A proline, set in a loop just ahead of a β-strand, was the most distinctive residue of the site studied here, a surface of strands, loops and a helix on a metallophosphoesterase family protein from Thomasclavelia saccharogumia. The binder was a nanobody (VHH), numbered sequentially along its chain rather than by an antibody scheme. All structures and binding outcomes were computed, and none was measured.

Target sequence: MKKIVIISDTHDVLRDEVIKELNTCDLIFHAGDFVKEEIYQQLQKIAPIIAVKGNNDKFDLPEELNCEIAGHKFYLTHQKKNVQNVDFYIFGHSHRYLEQKIDNTYYLNPGSCGRRRFSLPLTYMILYIDKNNYYVVRREIKR

Starting nanobody: QVQLQESGGGLVQAGGSLRLSCAASGNESYLILMGWYRQAPGKEREFVAAITWLGSTRYADSVKGRFTISRDNAKNTVYLQMNSLKPEDTAVYYCASALGDYWGQGTQVTVSS

Predicted complex (target, then binder):
């Protein structure tokens, strides 16, 4: 199976736990809000990254993106928008971890693995996927 | 629905260089992530390098510092510059999209001692 690590809202923080996880992945999805371009540059050195622009990003990234991996359709955006005809709808912004399947679309928000906001947990997501099967693993960073 | 066509393979002496090209066409959602794999006789196909639409790259440890993946998005073409070639780099090299969902026909690279 392919290992895709899904992260979002890193906000100028890249924690060692995340870096360790990323060193063994095939691909990074980042749903936006790097804030500092240096975080994006650091992630690019670890693994291939597909990323979208968050509301706090000042450097050049696409606002939304469609791709297909393992025969599955993915839509990536920072703030949740209109319904898309895809298998996986990946977003961020709220810093709240979400896994919710509605009809044929799996809505995934990895939460934030960077700067702690209020009492929200620091989280990220691992998608293991191949042509026929997938499963999602929630990771929480204890701090 | 992607078509991938490799070129640039051949016979080269150890220490030499080759540049592989992959012309890609079809649905752009499959072209966001592109890569190179290789397969030596009697072995499984192995990862060599990958590149995203925005130029983010990854390399297998065995080729780091010797191989460079790049792309020209205007031409939908992906390149693999192979320097300091070794006999163990001898293989059929395959262009791939979306972590191996689509494959080209392959191009032979033979490195002689």
């Amino acid at each position: 199976m392919k290992k895709i690590v899904i992260i979002s809202d890193t906000h100028d923080v890249l924690r060692d736990e995340v870096i360790k996880e990323l060193n063994t992945c095939d691909l990074i999805f980042h749903a936006g809000d790097f804030v500092k371009e240096e975080i994006y540059q650091q992630l690019q050195k670890i693994a291939p990254i597909i990323a979208v622009k968050g509301n706090n990003d000042k450097f050049d990234l696409p606002e939304e993106l469609n791709c297909e991996i393992a025969g599955h359709k993915f839509y990536l955006t920072h703030q949740k928008k209109n319904v898309q005809n895809v298998d996986f709808y990946i977003f961020g912004h709220s810093h709240r971890y979400l896994e919710q399947k509605i009809d044929n679309t799996y809505y995934l928000n990895p939460g934030s693995c960077g700067r702690r906001r209020f009492s929200l947990p620091l989280t990220y997501m691992i998608l293991y996927i191949d042509k026929n099967n997938y499963y999602v693993v929630r990771r929480e960073i204890k701090r | 629905q992607v078509q991938l066509q490799e070129s640039g393979g051949g016979l080269v002496q150890a220490g030499g260089s080759l540049r592989l090209s992959c012309a890609a066409s079809g649905n752009e959602s499959y072209l966001i992530l592109m890569g190179w794999y290789r397969q030596a006789p009697g072995k499984e196909r192995e990862f060599v390098a990958a590149i995203t639409w925005l130029g983010s790259t990854r390399y297998a440890d065995s080729v780091k510092g010797r191989f460079t993946i790049s792309r020209d998005n205007a031409k939908n073409t992906v390149y693999l510059q192979m320097n300091s070639l070794k006999p163990e780099d001898t293989a059929v090299y395959y262009c791939a999209s979306a972590l191996g969902d689509y494959w080209g026909q392959g191009t032979q690279v033979t490195v002689s001692s």

In the starting model, the nanobody's CDR1 lay against the target's Cys67, Glu68, Ile50 and Leu27. CDR2 and the neighbouring Arg58 surrounded the target's proline, Pro48, while CDR3 reached Lys2 and the stretch from Ile69 to Gly71. Every mutation was made in the nanobody, and each mutant was compared with the reference, the best design up to that point.

## Mutant 1: A98S

For binding to the target, A98S was predicted to be beneficial. Ala98, in CDR3, had rested against the target's Ile69. Serine kept that contact and added a hydrogen bond to the backbone of Glu68, suggesting that a small hydroxyl could satisfy an exposed backbone group without crowding it. This mutant became the reference.

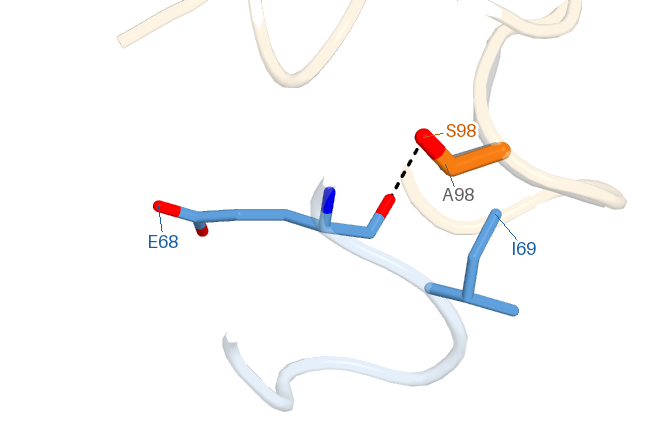
A98S beside the target's Glu68 and Ile69, with the old side chain in gray, the new one in orange and target residues in blue. Throughout, dashed lines are the polar contacts of just the one model drawn; the discussion ignores those that don't recur across predictions.

## Mutant 2: S29R

Given S29R, the mutant was expected to bind about as well as the reference. Ser29, in CDR1, touched the target's Cys67 and formed a main-chain hydrogen bond with Glu68. Arginine preserved both and spread onto Asn66 and Glu68, but brought its positive charge near the target's Lys73. Repulsion may have offset the wider contact, and serine was retained.

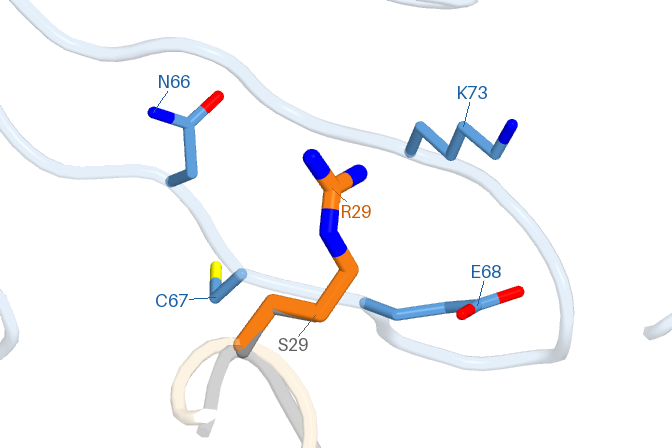
S29R with the target's Asn66, Cys67, Glu68 and Lys73.

## Mutant 3: S98Q+D101L

In silico, S98Q+D101L lowered affinity sharply. In the reference, these CDR3 residues bonded to the target's backbone, Ser98 at Glu68 and Asp101 at Ala70 and Gly71. The mutant could not be placed reliably, so its contacts were unknown. Glutamine may have been too long, and leucine has no polar side-chain group to replace the aspartate's, but the two effects could not be separated. Neither mutation was kept.

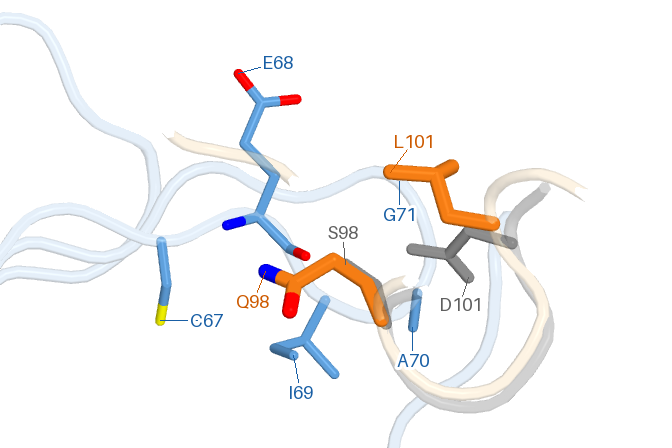
S98Q+D101L laid onto the reference pose, near the target's Cys67 to Gly71.

## Mutant 4: T52A+D101T

Against the reference, the T52A+D101T mutant won by a wide margin on predicted affinity. In CDR2, alanine touched the target's Pro48 just as Thr52 had. In CDR3, Thr101 kept the aspartate's hydrogen bond to the Gly71 backbone but lost its contacts with Ala70. Nearby, the nanobody's Ser98 left Ile69 and gained a main-chain hydrogen bond with Ala70.

Less bulk beside the proline, or a neutral residue near the acidic Glu68, may have let the loops settle more favorably. Neither mutation was tested alone, and both passed into the new reference.

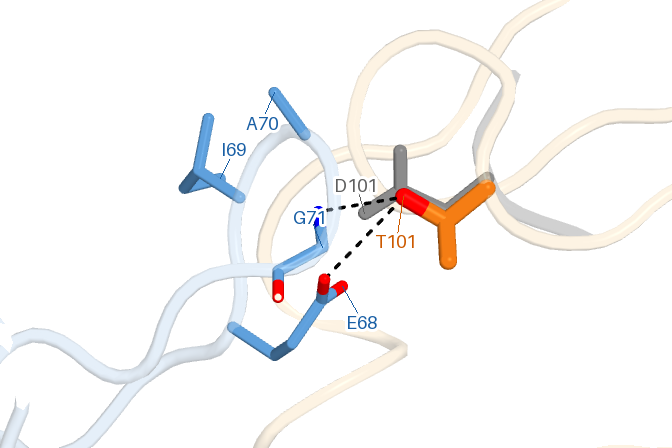
D101T with the target's Glu68, Ile69, Ala70 and Gly71.

## Mutant 5: T57A

For target binding, T57A was computed to be roughly neutral. Thr57, in CDR2, only grazed the target's Gln44, Ile46, Ala47 and Pro48, and alanine did the same. The nanobody's Arg58 lost its contact with Ala47 at no evident cost. The reference was unchanged.

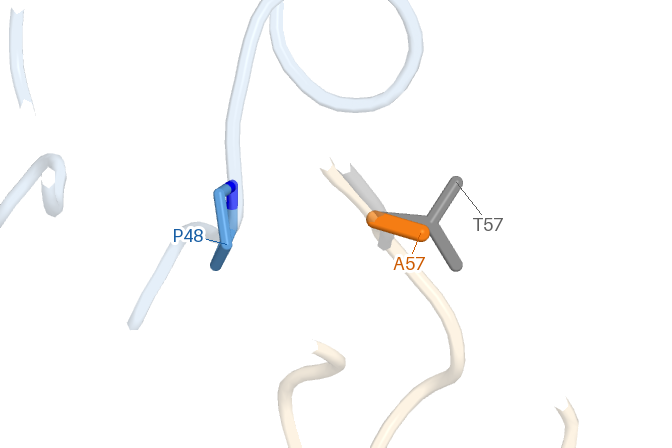
T57A beside the target's Pro48.

## Mutant 6: T101R

With T101R, the mutant was expected to fall far short of the reference in binding. Thr101 had hydrogen-bonded to the backbone of the target's Gly71, whereas the arginine mutant yielded no dependable binding arrangement. Since both aspartate and threonine had been accommodated, this position probably needed a short polar side chain, and arginine's length or charge did not suit it. Threonine stayed.

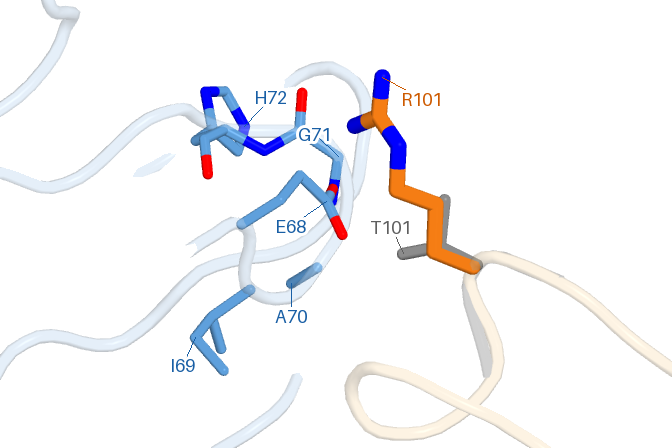
T101R superimposed on the reference pose, with the target's Glu68 to His72.

## Mutant 7: Y30W+A52Y

In silico, Y30W+A52Y greatly reduced affinity. Tyr30, in CDR1, had lain against the target's Glu68, and Ala52 against Pro48, but the mutant's position on the target was too uncertain to interpret. A tyrosine ring might have crowded the proline, although the larger tryptophan could equally have disturbed CDR1. Both mutations were discarded.

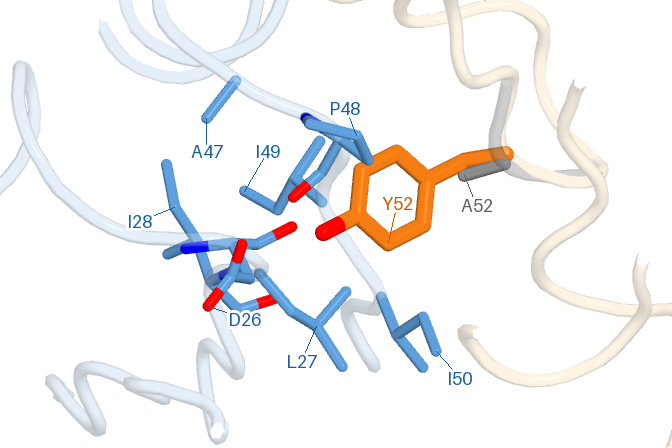
A52Y laid onto the reference pose, among the target's Asp26 to Ile28 and Ala47 to Ile50.

## Mutant 8: Y30K

Compared with the reference, the Y30K mutant came out ahead on predicted affinity. Lysine lay against the target's Glu68 as the tyrosine had, and the nanobody's Tyr102, in CDR3, now met that glutamate too. A positive charge would complement the acidic side chain, though no salt bridge was seen, and removing the ring may also have made room for Tyr102. This mutant became the reference.

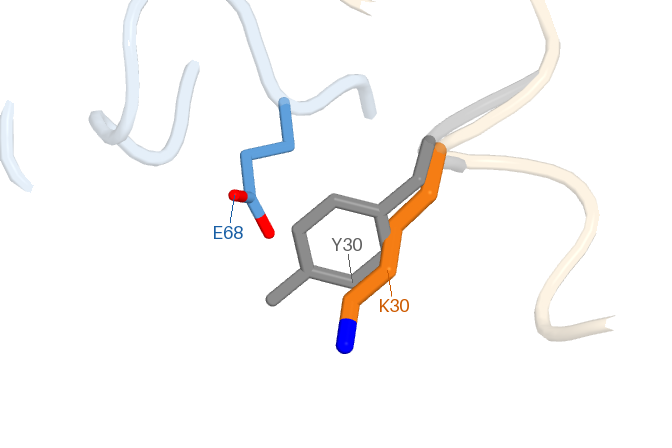
Y30K beside the target's Glu68.

## Mutant 9: L99D

For binding, L99D was predicted to be strongly detrimental. Leu99, in CDR3, had nestled among the target's Lys2, Asp26 and Ile69. Aspartate formed a salt bridge with Lys2 but lost touch with Asp26 and Ile69. The ion pair apparently could not repay the loss of hydrophobic contact, particularly with a negative charge now placed near Asp26. Leucine was retained.

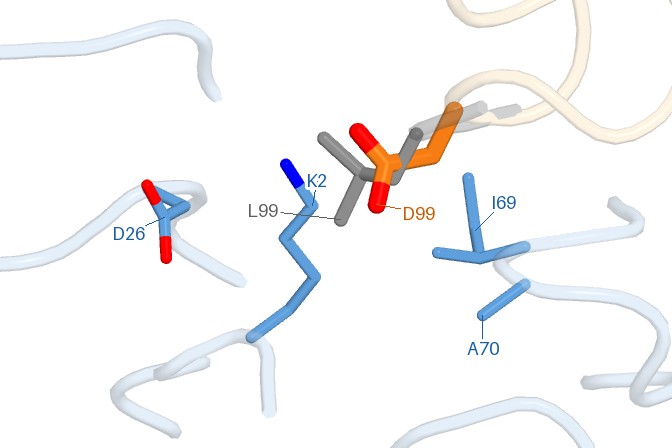
L99D with the target's Lys2, Asp26, Ile69 and Ala70.

## Mutant 10: L54E

Given L54E, the mutant was expected to roughly equal the reference in binding. Leu54, in CDR2, had only brushed the target's Tyr40, Gln44 and Leu61, while glutamate formed a hydrogen bond to Gln44. At the rim of an interface, where water competes for polar groups, such a bond may be worth little. The mutation was not carried forward.

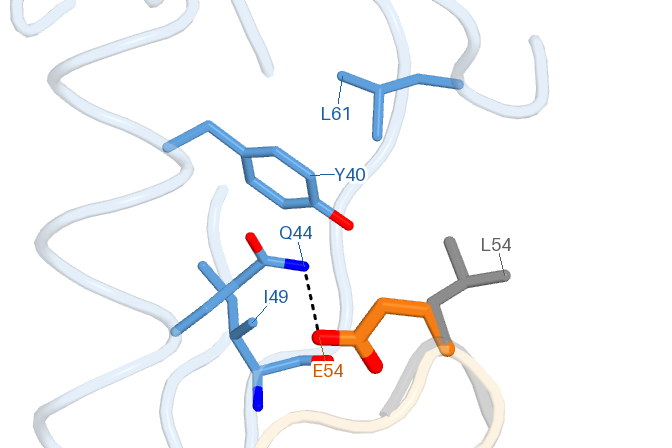
L54E with the target's Tyr40, Gln44, Ile49 and Leu61.

## Mutant 11: T57A

In silico, T57A, now made on the reference carrying Lys30, left affinity essentially unaltered. Threonine and alanine again made only glancing contact with the target's Gln44 and Ile46 to Pro48, implying that the threonine's hydroxyl and methyl groups added little. The reference stood.

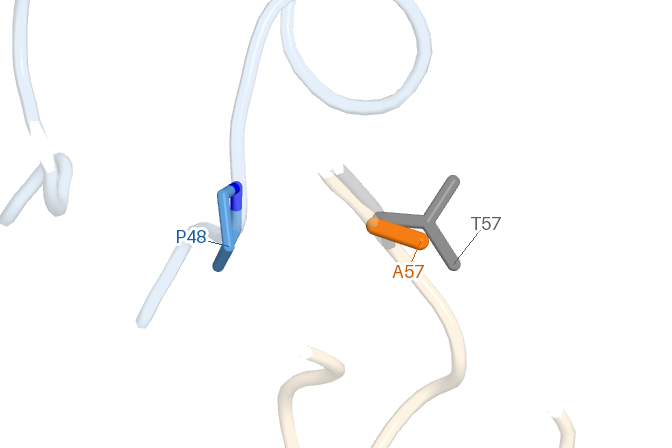
T57A near the target's Pro48.

## Mutant 12: E28R+T57A

Against the reference, the E28R+T57A mutant approximately tied on predicted affinity. Position 28, in CDR1, had no persistent contact with the target as either glutamate or arginine, which probably explained why the charge reversal went unfelt. Ala57 remained at the fringe of Gln44, Ala47 and Pro48. Neither mutation was adopted.

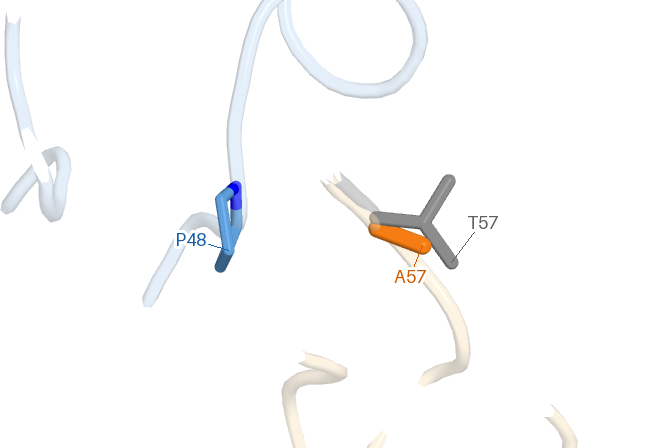
T57A, from the E28R+T57A mutant, beside the target's Pro48.

## Mutant 13: L33F

For binding to the target, L33F was computed to be detrimental. Leu33, in CDR1, sat in a hydrophobic patch formed by the target's Leu27, Pro48 and Ile69, and phenylalanine touched the same residues. The contacts therefore did not explain the loss, although a rigid, flat ring may have fitted less snugly. Leucine was kept.

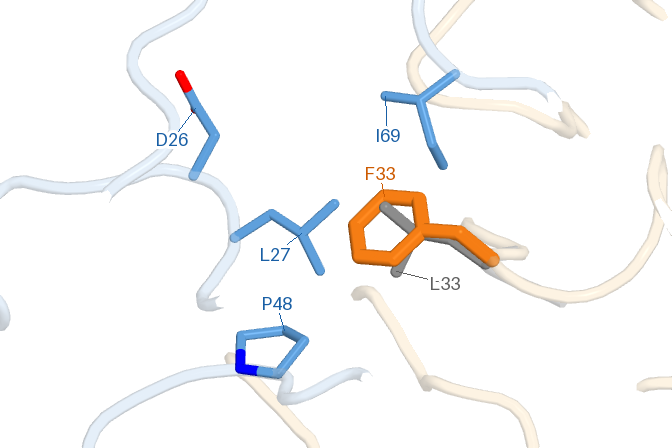
L33F with the target's Asp26, Leu27, Pro48 and Ile69.

## Mutant 14: S29I

With S29I, the mutant was expected to bind far less well than the reference. Ser29 had touched the target's Cys67 and paired with the Glu68 main chain, but no trustworthy complex emerged with isoleucine. Size alone was an unlikely cause, because arginine had been tolerated. Isoleucine branches next to the backbone, and this may have obstructed the close approach of the main chains. Serine remained.

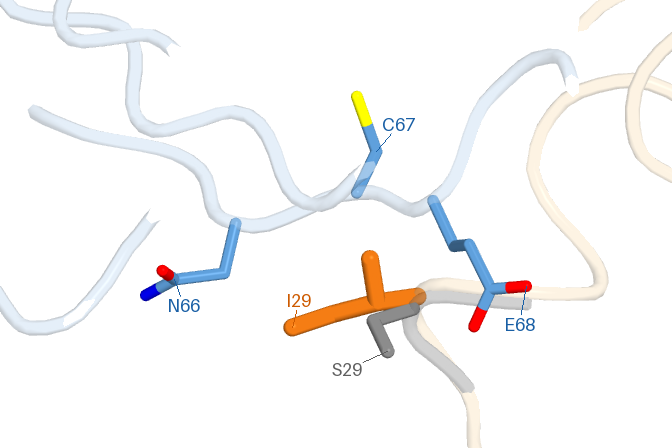
S29I placed on the reference pose, with the target's Asn66, Cys67 and Glu68.

## Mutant 15: A52L+S56G

In silico, A52L+S56G lowered affinity substantially. In CDR2, Leu52 extended the alanine's contact with the target's Pro48 to Ile49 and Ile50. Ser56 had lain against Gln44 and Pro48 and hydrogen-bonded to the Ile49 backbone, whereas glycine merely skimmed Gln44. The lost bond, a more flexible loop or crowding by leucine could each have contributed. Neither mutation was kept.

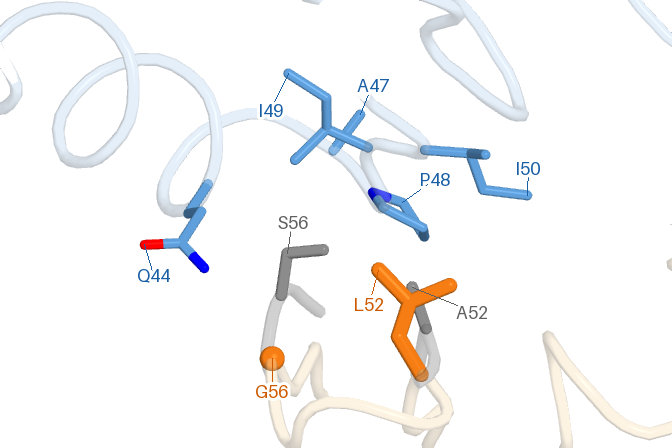
A52L+S56G with the target's Gln44 and Ala47 to Ile50.

## The final design

The best design was mutant 8, which carried Y30K+T52A+A98S+D101T. It was predicted to bind far better than the starting nanobody, and its interface was modelled with confidence.

Final nanobody: QVQLQESGGGLVQAGGSLRLSCAASGNESKLILMGWYRQAPGKEREFVAAIAWLGSTRYADSVKGRFTISRDNAKNTVYLQMNSLKPEDTAVYYCASSLGTYWGQGTQVTVSS

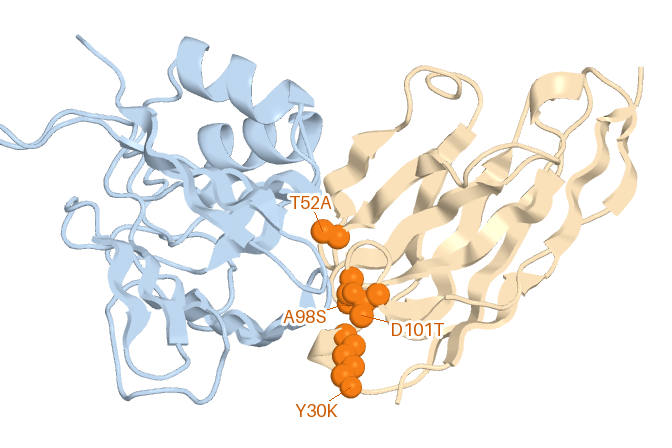
The whole final complex, with the target in pale blue, the nanobody in pale orange and the side chains that differ from the start as orange spheres.

The predictions favored a binder that satisfied the target's exposed backbone from Glu68 to Gly71. In the final model, the nanobody's Ser29 and Ser98 bonded to the main chain at Glu68, Ser98 also at Ala70, and Thr101 at Ala70 and Gly71. Short polar residues suited positions 98 and 101, and position 29 accepted residues unbranched near the backbone. Lysine was preferred to tyrosine at position 30 beside Glu68, which also hydrogen-bonded to the nanobody's Tyr102.

Hydrophobic contact was best supplied by leucines at positions 33 and 99, which flanked the target's Ile69, while Ile32, never varied, covered Ile50 and Cys67. Around the target's Pro48, the favored design had a small Ala52, with Ser56 and the untested Arg58 bonding to the backbone at Ile49 and Cys25, respectively. The changes tried at positions 28, 54 and 57 made little difference.

The predictions argued against isoleucine at 29, phenylalanine at 33, aspartate at 99 and arginine at 101. Bulky residues at 52, tryptophan at 30, glycine at 56, glutamine at 98 and leucine at 101 were also suspect, although each was tested only alongside another mutation.